Interviewer: The target is the biopolymer transporter TonB from Flavobacterium: MKNFLLLAVLFFSIQLGYGQEKTIHPNQNSLYSSAGIEVKPDFPGGIKEFHKYIAKNYITPREAKEIKGKIYVTFIVEIDGSLTDIKVLRDLGFGTSEEAIRVLKLSPKWIPGQQKGMQVRSLFTLPISINGF

The starting nanobody, numbered sequentially, is: EVQLVESGGGVVQPGGSLRLSCAASGFFFHYLFLSWVRQAPGKGPEWVSYIFWDGGSTRYADSVKGRFTISRDNSKNTLYLQMNSLRPEDTALYYCAKPEDEDWFDDNFLSSQGTLVTVSS

Modelled complex:
Amino acid sequence: MKNFLLLAVLFFSIQLGYGQEKTIHPNQNSLYSSAGIEVKPDFPGGIKEFHKYIAKNYITPREAKEIKGKIYVTFIVEIDGSLTDIKVLRDLGFGTSEEAIRVLKLSPKWIPGQQKGMQVRSLFTLPISINGF
Amino acid sequence: EVQLVESGGGVVQPGGSLRLSCAASGFFFHYLFLSWVRQAPGKGPEWVSYIFWDGGSTRYADSVKGRFTISRDNSKNTLYLQMNSLRPEDTALYYCAKPEDEDWFDDNFLSSQGTLVTVSS
Repeated sequence: MKNFLLLAVLFFSIQLGYGQEKTIHPNQNSLYSSAGIEVKPDFPGGIKEFHKYIAKNYITPREAKEIKGKIYVTFIVEIDGSLTDIKVLRDLGFGTSEEAIRVLKLSPKWIPGQQKGMQVRSLFTLPISINGF
Repeated sequence: EVQLVESGGGVVQPGGSLRLSCAASGFFFHYLFLSWVRQAPGKGPEWVSYIFWDGGSTRYADSVKGRFTISRDNSKNTLYLQMNSLRPEDTALYYCAKPEDEDWFDDNFLSSQGTLVTVSS
């Protein structure tokens, strides 16, 4: 009757609402290494599309025309696919790192990493080639 | 051949300290950066800290900032993690890691057995 249906709905809601006791999914505060997680974060369409994105959007600063090499950056791929906390590990100078940060801030949403079927925040590190290297 | 061997883990009470070491064999100067990663039982690999090859660029997870210090001694091919003010949630197997090769950037880390840190009263 009505009471039985109400109990079934309440029981189902409790199972959905508390299927996550605090203990097993502190993922919102944890930062995973992209190495070793079950599903790594990725740019939509993979490495080839990321290289196209950089080639299209990275504008080599005028002061850096003669600079060749790689900038190494780290950032957090958030659960919603946004990139946060973008840091440069090694600056080549002449505005190259600032441009790398600008381009990464404009990135389309990434596909977040996963661990145990759940999306997680993960640290990602990558090189950006300057002037075709 | 490059190998990474962790040591210095153990059992310690909350508030205690431990120093982890990671001895690298092979050619240490090829590594752009080294990191510490930890994995608690039943959990995924949590990033702890990294250090760039110049020794000056370091970063820490918010959960350990101010308590842990990463360092390296390139003359000994050794990475260190000084852990102070340890908490029960720091209990995990700790690995050192390096990028395998890097082109795309693929965090294919070479890692080994790790060293266990247990923080309990």

Designer: Every structure and outcome here is predicted, not measured.

Interviewer: Binder Leu32 rests on target Tyr72, Asp103 grazes target Pro127, and Phe105 lies against target Phe124 and Thr125. If we make Leu32→Met/Asp103→Ile/Phe105→Leu, do we lose affinity?

Designer: Yes, predicted affinity falls sharply. No reliable pose emerges, so lost packing is only a possible cause. We keep the starting design.

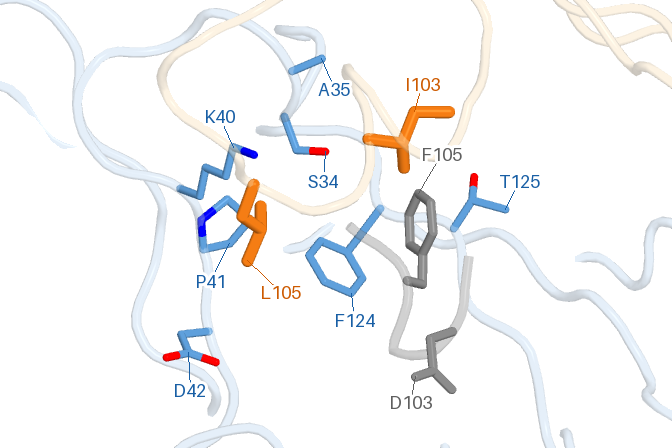
Phe105→Leu/Asp103→Ile is overlaid on the earlier pose near target Phe124 and Thr125, with old side chains gray, new ones orange and target residues blue. In every panel, a dashed line is a polar contact in that particular model; the text goes by what most predictions agree on, which may be fewer bonds.

Interviewer: Ser57 brushes target Leu89, Arg59 salt-bridges target Asp85 and touches Lys87, and Trp104 covers target Ile47, Phe50 and Phe124. Does Ser57→Val/Arg59→His/Trp104→Ile weaken or strengthen binding?

Designer: It greatly weakens predicted binding. The pose is uncertain, but histidine, being mostly uncharged, probably cannot maintain the salt bridge.

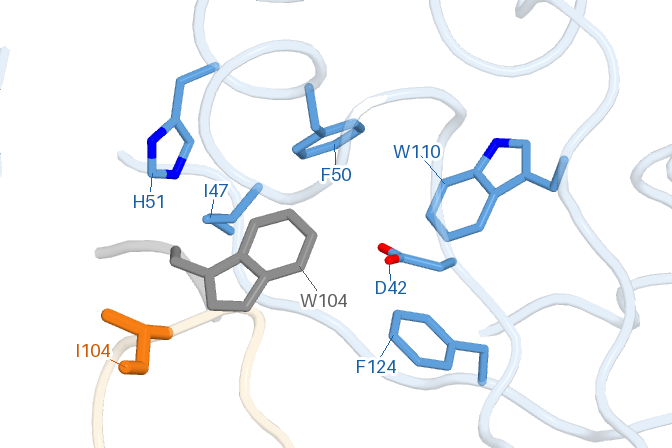
Trp104→Ile is shown with target Ile47, Phe50 and Phe124.

Interviewer: Tyr50 hydrogen-bonds to target Thr74 and contacts Leu89 and Leu123. Asp107 hydrogen-bonds to target Ser34 and touches Ala35, while Phe109 has no regular partner. Is Tyr50→His/Asp107→Lys/Phe109→Tyr deleterious?

Designer: Yes, it is predicted to be, with no dependable pose. The smaller, more polar histidine may suit those leucines poorly.

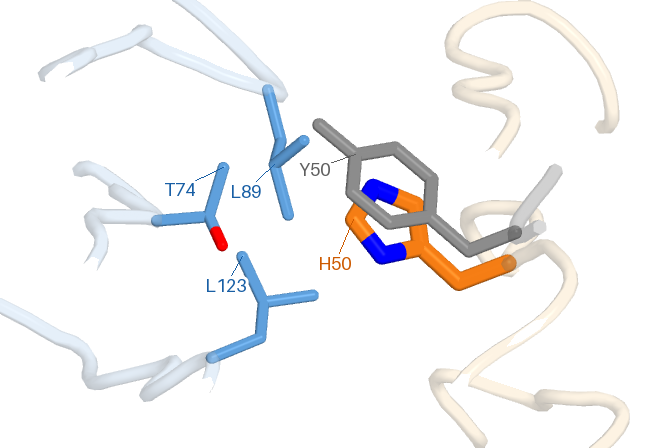
Tyr50→His is shown with target Thr74, Leu89 and Leu123.

Interviewer: Phe52 leans on target Leu89 and Arg90, Arg59 pairs with target Asp85, and Asp107 bonds to target Ser34. Tell me whether Phe52→Ala/Arg59→Tyr/Asp107→Tyr gains or loses affinity.

Designer: It loses predicted affinity. Tyr59 meets target Lys87 and Leu89, but Ala52 and Tyr107 only skim the surface. That packing apparently cannot replace the lost ring and polar bonds.

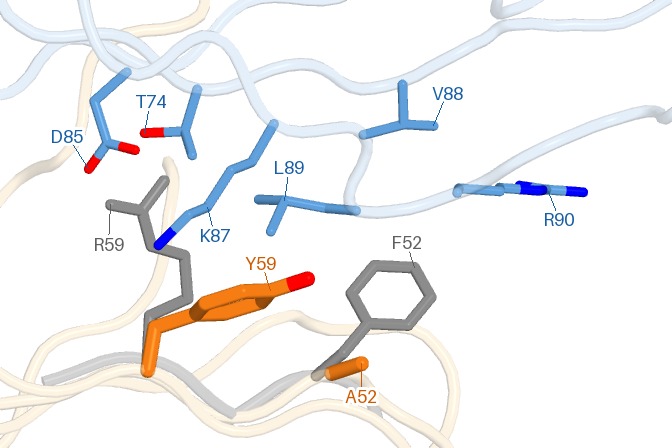
Arg59→Tyr/Phe52→Ala is shown with target Asp85, Leu89 and Arg90.

Interviewer: Tyr50 sits against target Leu89, Ser57 grazes it, and Phe109 lacks a steady contact. Does Tyr50→Arg/Ser57→Tyr/Phe109→Arg impair binding?

Designer: Yes, modelled binding is badly impaired. No clear pose explains it, though a charge among the target's leucines could be costly.

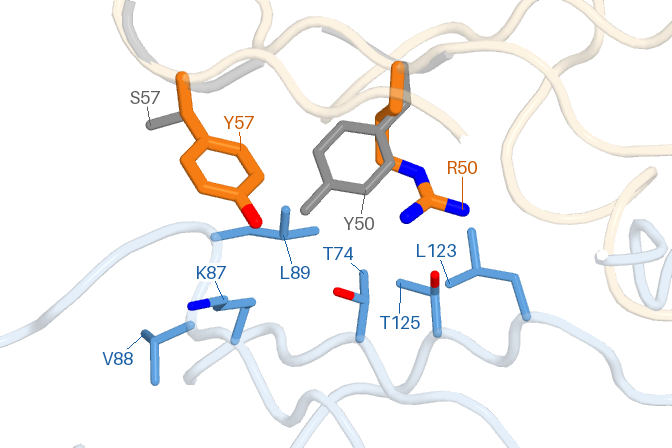
Tyr50→Arg/Ser57→Tyr is overlaid on the earlier pose near target Leu89 and Leu123.

Interviewer: Phe52 contacts target Leu89 and Arg90, Arg59 pairs with target Asp85, and Asn108 hydrogen-bonds to target Lys40. With Phe52→Lys/Arg59→Glu/Asn108→Tyr, do we lose affinity?

Designer: Yes, computed affinity falls. The pose shifts: Lys52 retains target Leu89, Glu59 salt-bridges target Lys87, and Tyr108 hydrogen-bonds to target Thr125. These pairings seem not to repay what is lost.

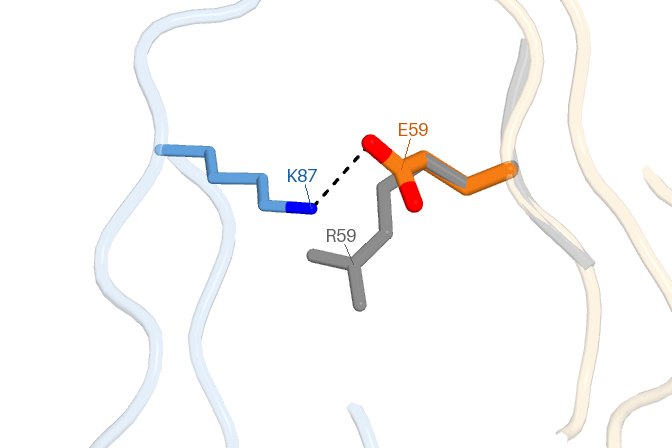
Arg59→Glu appears beside target Lys87, with the old binder overlaid on the new pose.

Interviewer: Phe33 touches target Leu89 and Thr125, Tyr50 bonds to target Thr74, and Phe105 meets target Phe124. Does Phe33→Gln/Tyr50→Ser/Phe105→Ile weaken or strengthen binding?

Designer: Predicted binding is much weaker, and the pose is unresolved. Removing these rings together probably strips packing from the target's strands.

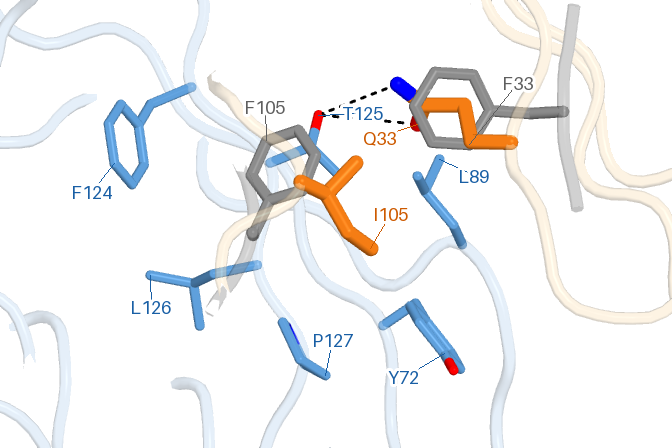
Phe105→Ile/Phe33→Gln is shown with target Leu89, Phe124 and Thr125.

Interviewer: Asp106 salt-bridges target Lys40, Asp107 bonds to target Ser34, and Phe109 has no stable partner. Is Asp106→Phe/Asp107→Asn/Phe109→Tyr deleterious?

Designer: No, it is predicted to be advantageous. Asn107 rests against target Lys40, while Phe106 and Tyr109 make no consistent contact, so the contacts don't explain the gain. This candidate becomes the best design so far, and we build on it.

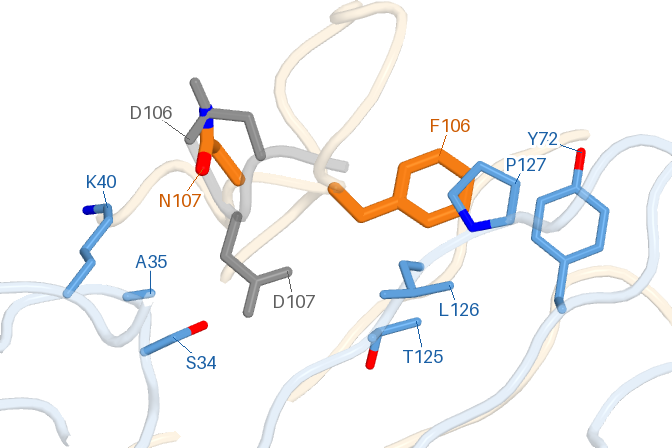
Asp106→Phe/Asp107→Asn is shown with target Ser34, Ala35 and Lys40.

Interviewer: Phe33 and Phe52 both contact target Leu89, and Arg59 still pairs with target Asp85. Does Phe33→Trp/Phe52→Tyr/Arg59→Lys gain or lose affinity?

Designer: It loses a great deal of predicted affinity, with no trustworthy pose. The mutations are conservative, but bulkier rings may crowd the strands, or lysine may reach target Asp85 less well.

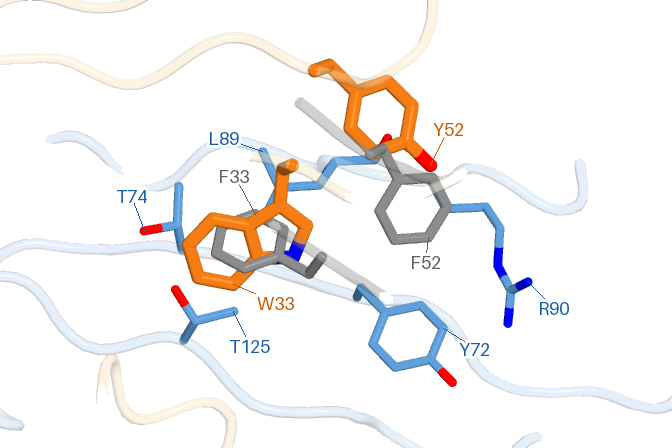
Phe33→Trp/Phe52→Tyr is shown with target Tyr72, Leu89 and Arg90.

Interviewer: Tyr50 covers target Thr74, Leu89 and Leu123, Arg59 holds its salt bridge, and Leu110 has no regular contact. Does Tyr50→Ala/Arg59→Asp/Leu110→Asp impair binding?

Designer: Yes, severely, in the prediction. The pose is unreliable, but alanine would leave a gap, and Asp59 could repel target Asp85.

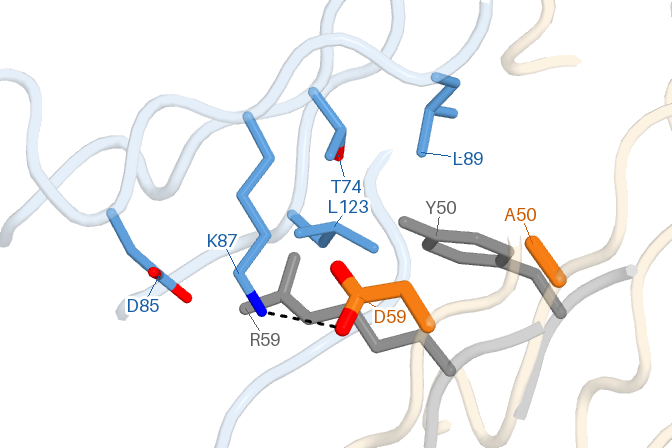
Arg59→Asp/Tyr50→Ala is shown with target Thr74, Asp85 and Leu89.

Interviewer: Tyr50 has those same partners, Ser57 brushes target Leu89, and Asn108 now lacks a steady contact. If we make Tyr50→Phe/Ser57→Asn/Asn108→Leu, do we lose affinity?

Designer: Yes, predicted affinity falls. Asn57 hydrogen-bonds to the backbone of target Leu89 and Leu108 meets target Ala35, but Phe50 keeps only target Leu89. Binder Arg59 and Lys65 also approach the like-charged target Lys87. Thinner packing and repulsion may outweigh the additions.

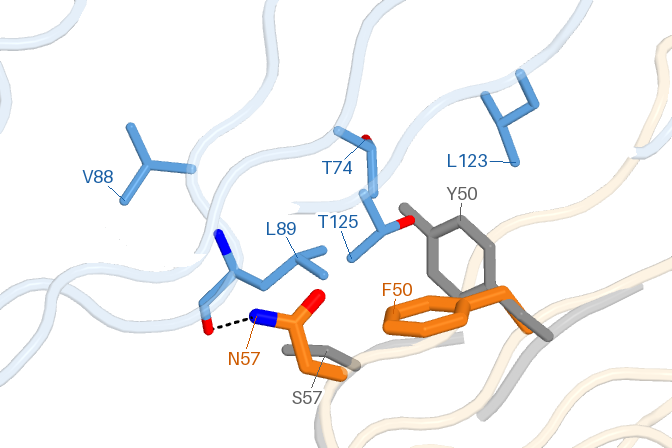
Tyr50→Phe/Ser57→Asn is shown with target Thr74, Leu89 and Leu123.

Interviewer: Ser57 grazes target Leu89, Arg59 pairs with target Asp85, and Asn107 touches target Lys40. Does Ser57→Pro/Arg59→Tyr/Asn107→Val weaken or strengthen binding?

Designer: It weakens modelled binding. Tyr59 meets target Leu89, Val107 forms a backbone hydrogen bond with target Ala35, and Asp54 salt-bridges target Arg90. Losing the original salt bridge and Trp47's backbone bond to target Leu31 may cost more.

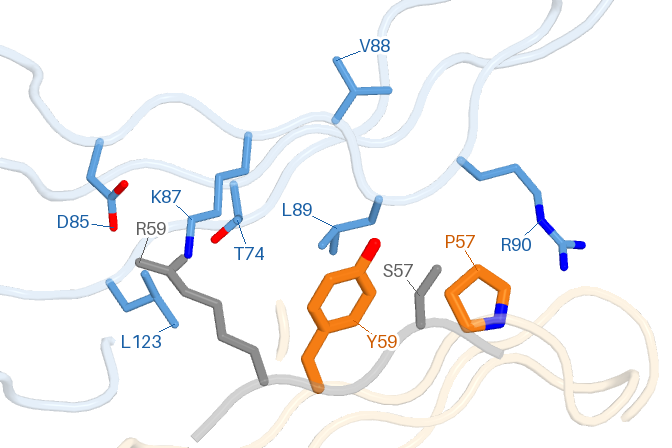
Arg59→Tyr/Ser57→Pro is shown with target Asp85, Leu89 and Arg90.

Interviewer: Tyr31 has no stable partner, Trp53 lies on target Arg90, and Trp104 on target Ile47. Is Tyr31→Asp/Trp53→Gly/Trp104→Leu deleterious?

Designer: No, predicted binding improves. Asp31 and Gly53 make no lasting contact, and Leu104 only brushes target Ile47 and Pro127. In this candidate, however, Phe106 nestles against target Ile47, Phe50, Trp110 and Phe124. A smaller residue at 104 may give it room, though no mutation is isolated. All three carry forward into the best design so far.

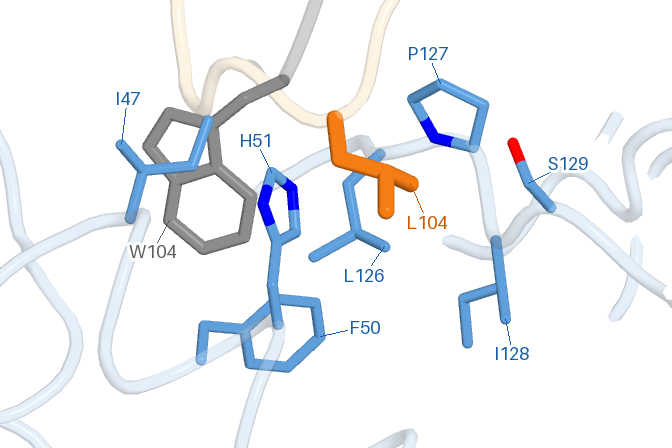
Trp104→Leu is shown with target Ile47, Phe50 and Pro127.

Interviewer: Asp103 now salt-bridges target Lys70, while Gly56 and Glu100 have no regular partners. Tell me whether Gly56→Ser/Glu100→Lys/Asp103→Phe gains or loses affinity.

Designer: Computed affinity drops steeply. Phe103 touches target Lys70 but cannot form the salt bridge, a plausible cause. Ser56 and Lys100 add no steady contact.

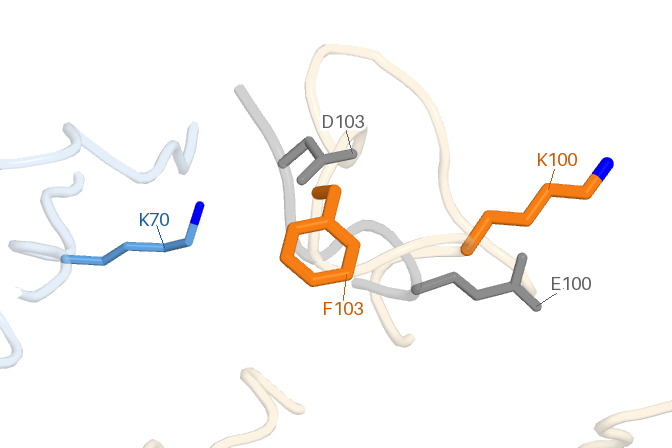
Asp103→Phe/Glu100→Lys is shown with target Lys70.

Interviewer: Gly56 remains unengaged, Asp103 pairs with target Lys70, and Phe105 contacts target Ile47. Does Gly56→Ser/Asp103→Phe/Phe105→Leu impair binding?

Designer: Yes, predicted binding suffers greatly. Leu105 retains target Ile47, but Phe103 has no stable partner, and Gly42 loses its backbone hydrogen bond to target Lys116. With Glu100 intact here, suspicion falls further on the missing salt bridge, although both candidates also share Ser56.

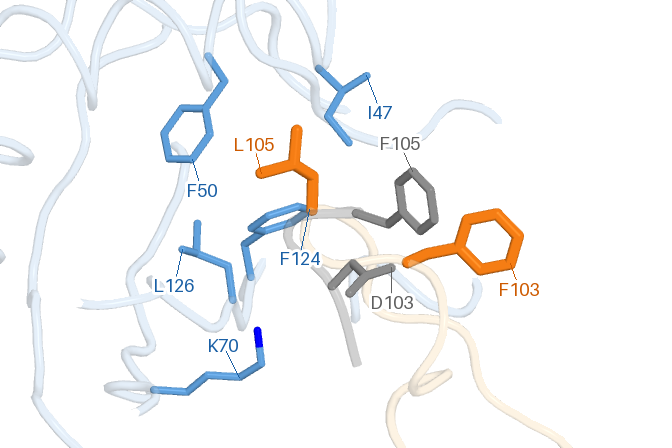
Phe105→Leu/Asp103→Phe is shown with target Ile47 and Lys70.

Interviewer: Asp103, Phe105 and Asn107 contact target Lys70, Ile47 and Lys40, respectively. With Asp103→Trp/Phe105→Lys/Asn107→Trp, do we lose affinity?

Designer: Yes, predicted affinity falls sharply. The binder shifts and Trp107 reaches target Phe124, while Trp103 and Lys105 find no steady partners. Losing both the salt bridge and Phe105's hydrophobic contact probably contributes.

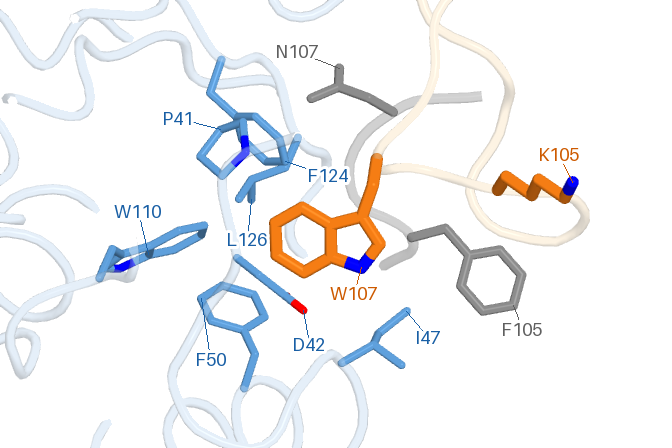
Asn107→Trp/Phe105→Lys is shown with target Ile47, Phe50 and Phe124.

Interviewer: Which design is best overall?

Designer: The one combining Asp106→Phe/Asp107→Asn/Phe109→Tyr with Tyr31→Asp/Trp53→Gly/Trp104→Leu. It is predicted to bind far better than the start, with a confidently modelled interface. Its sequence is: EVQLVESGGGVVQPGGSLRLSCAASGFFFHDLFLSWVRQAPGKGPEWVSYIFGDGGSTRYADSVKGRFTISRDNSKNTLYLQMNSLRPEDTALYYCAKPEDEDLFFNNYLSSQGTLVTVSS

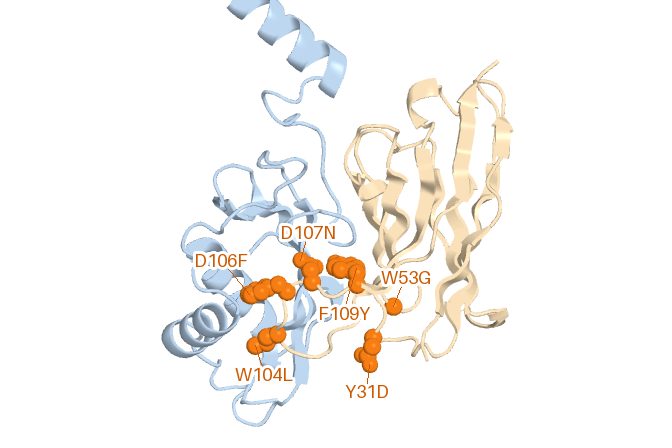
The final complex shows the target in pale blue, the binder in pale orange and the mutated side chains as orange spheres.

Interviewer: What does this target want from a binder?

Designer: The predictions favor aromatic rings on two patches: binder Phe33, Tyr50 and Phe52 around Leu89 on the target's strands, and binder Phe105 and Phe106 around Ile47 on its helix. Binder Val37, Pro45 and Trp47 add nonpolar packing along the target loop containing Leu31 and Ser33, with Pro45 and Trp47 also making backbone hydrogen bonds.

They also favor complementary charges: arginine at 59 for target Asp85, and aspartate at 103 for target Lys70. The tryptophans at binder positions 53 and 104 and the acids at 106 and 107 appear dispensable. The mutations to avoid are replacements of Phe33, Tyr50, Phe52, Arg59, Asp103 or Phe105. Every candidate altering one of them is predicted to bind worse, though always alongside other mutations, so each residue's share remains an inference.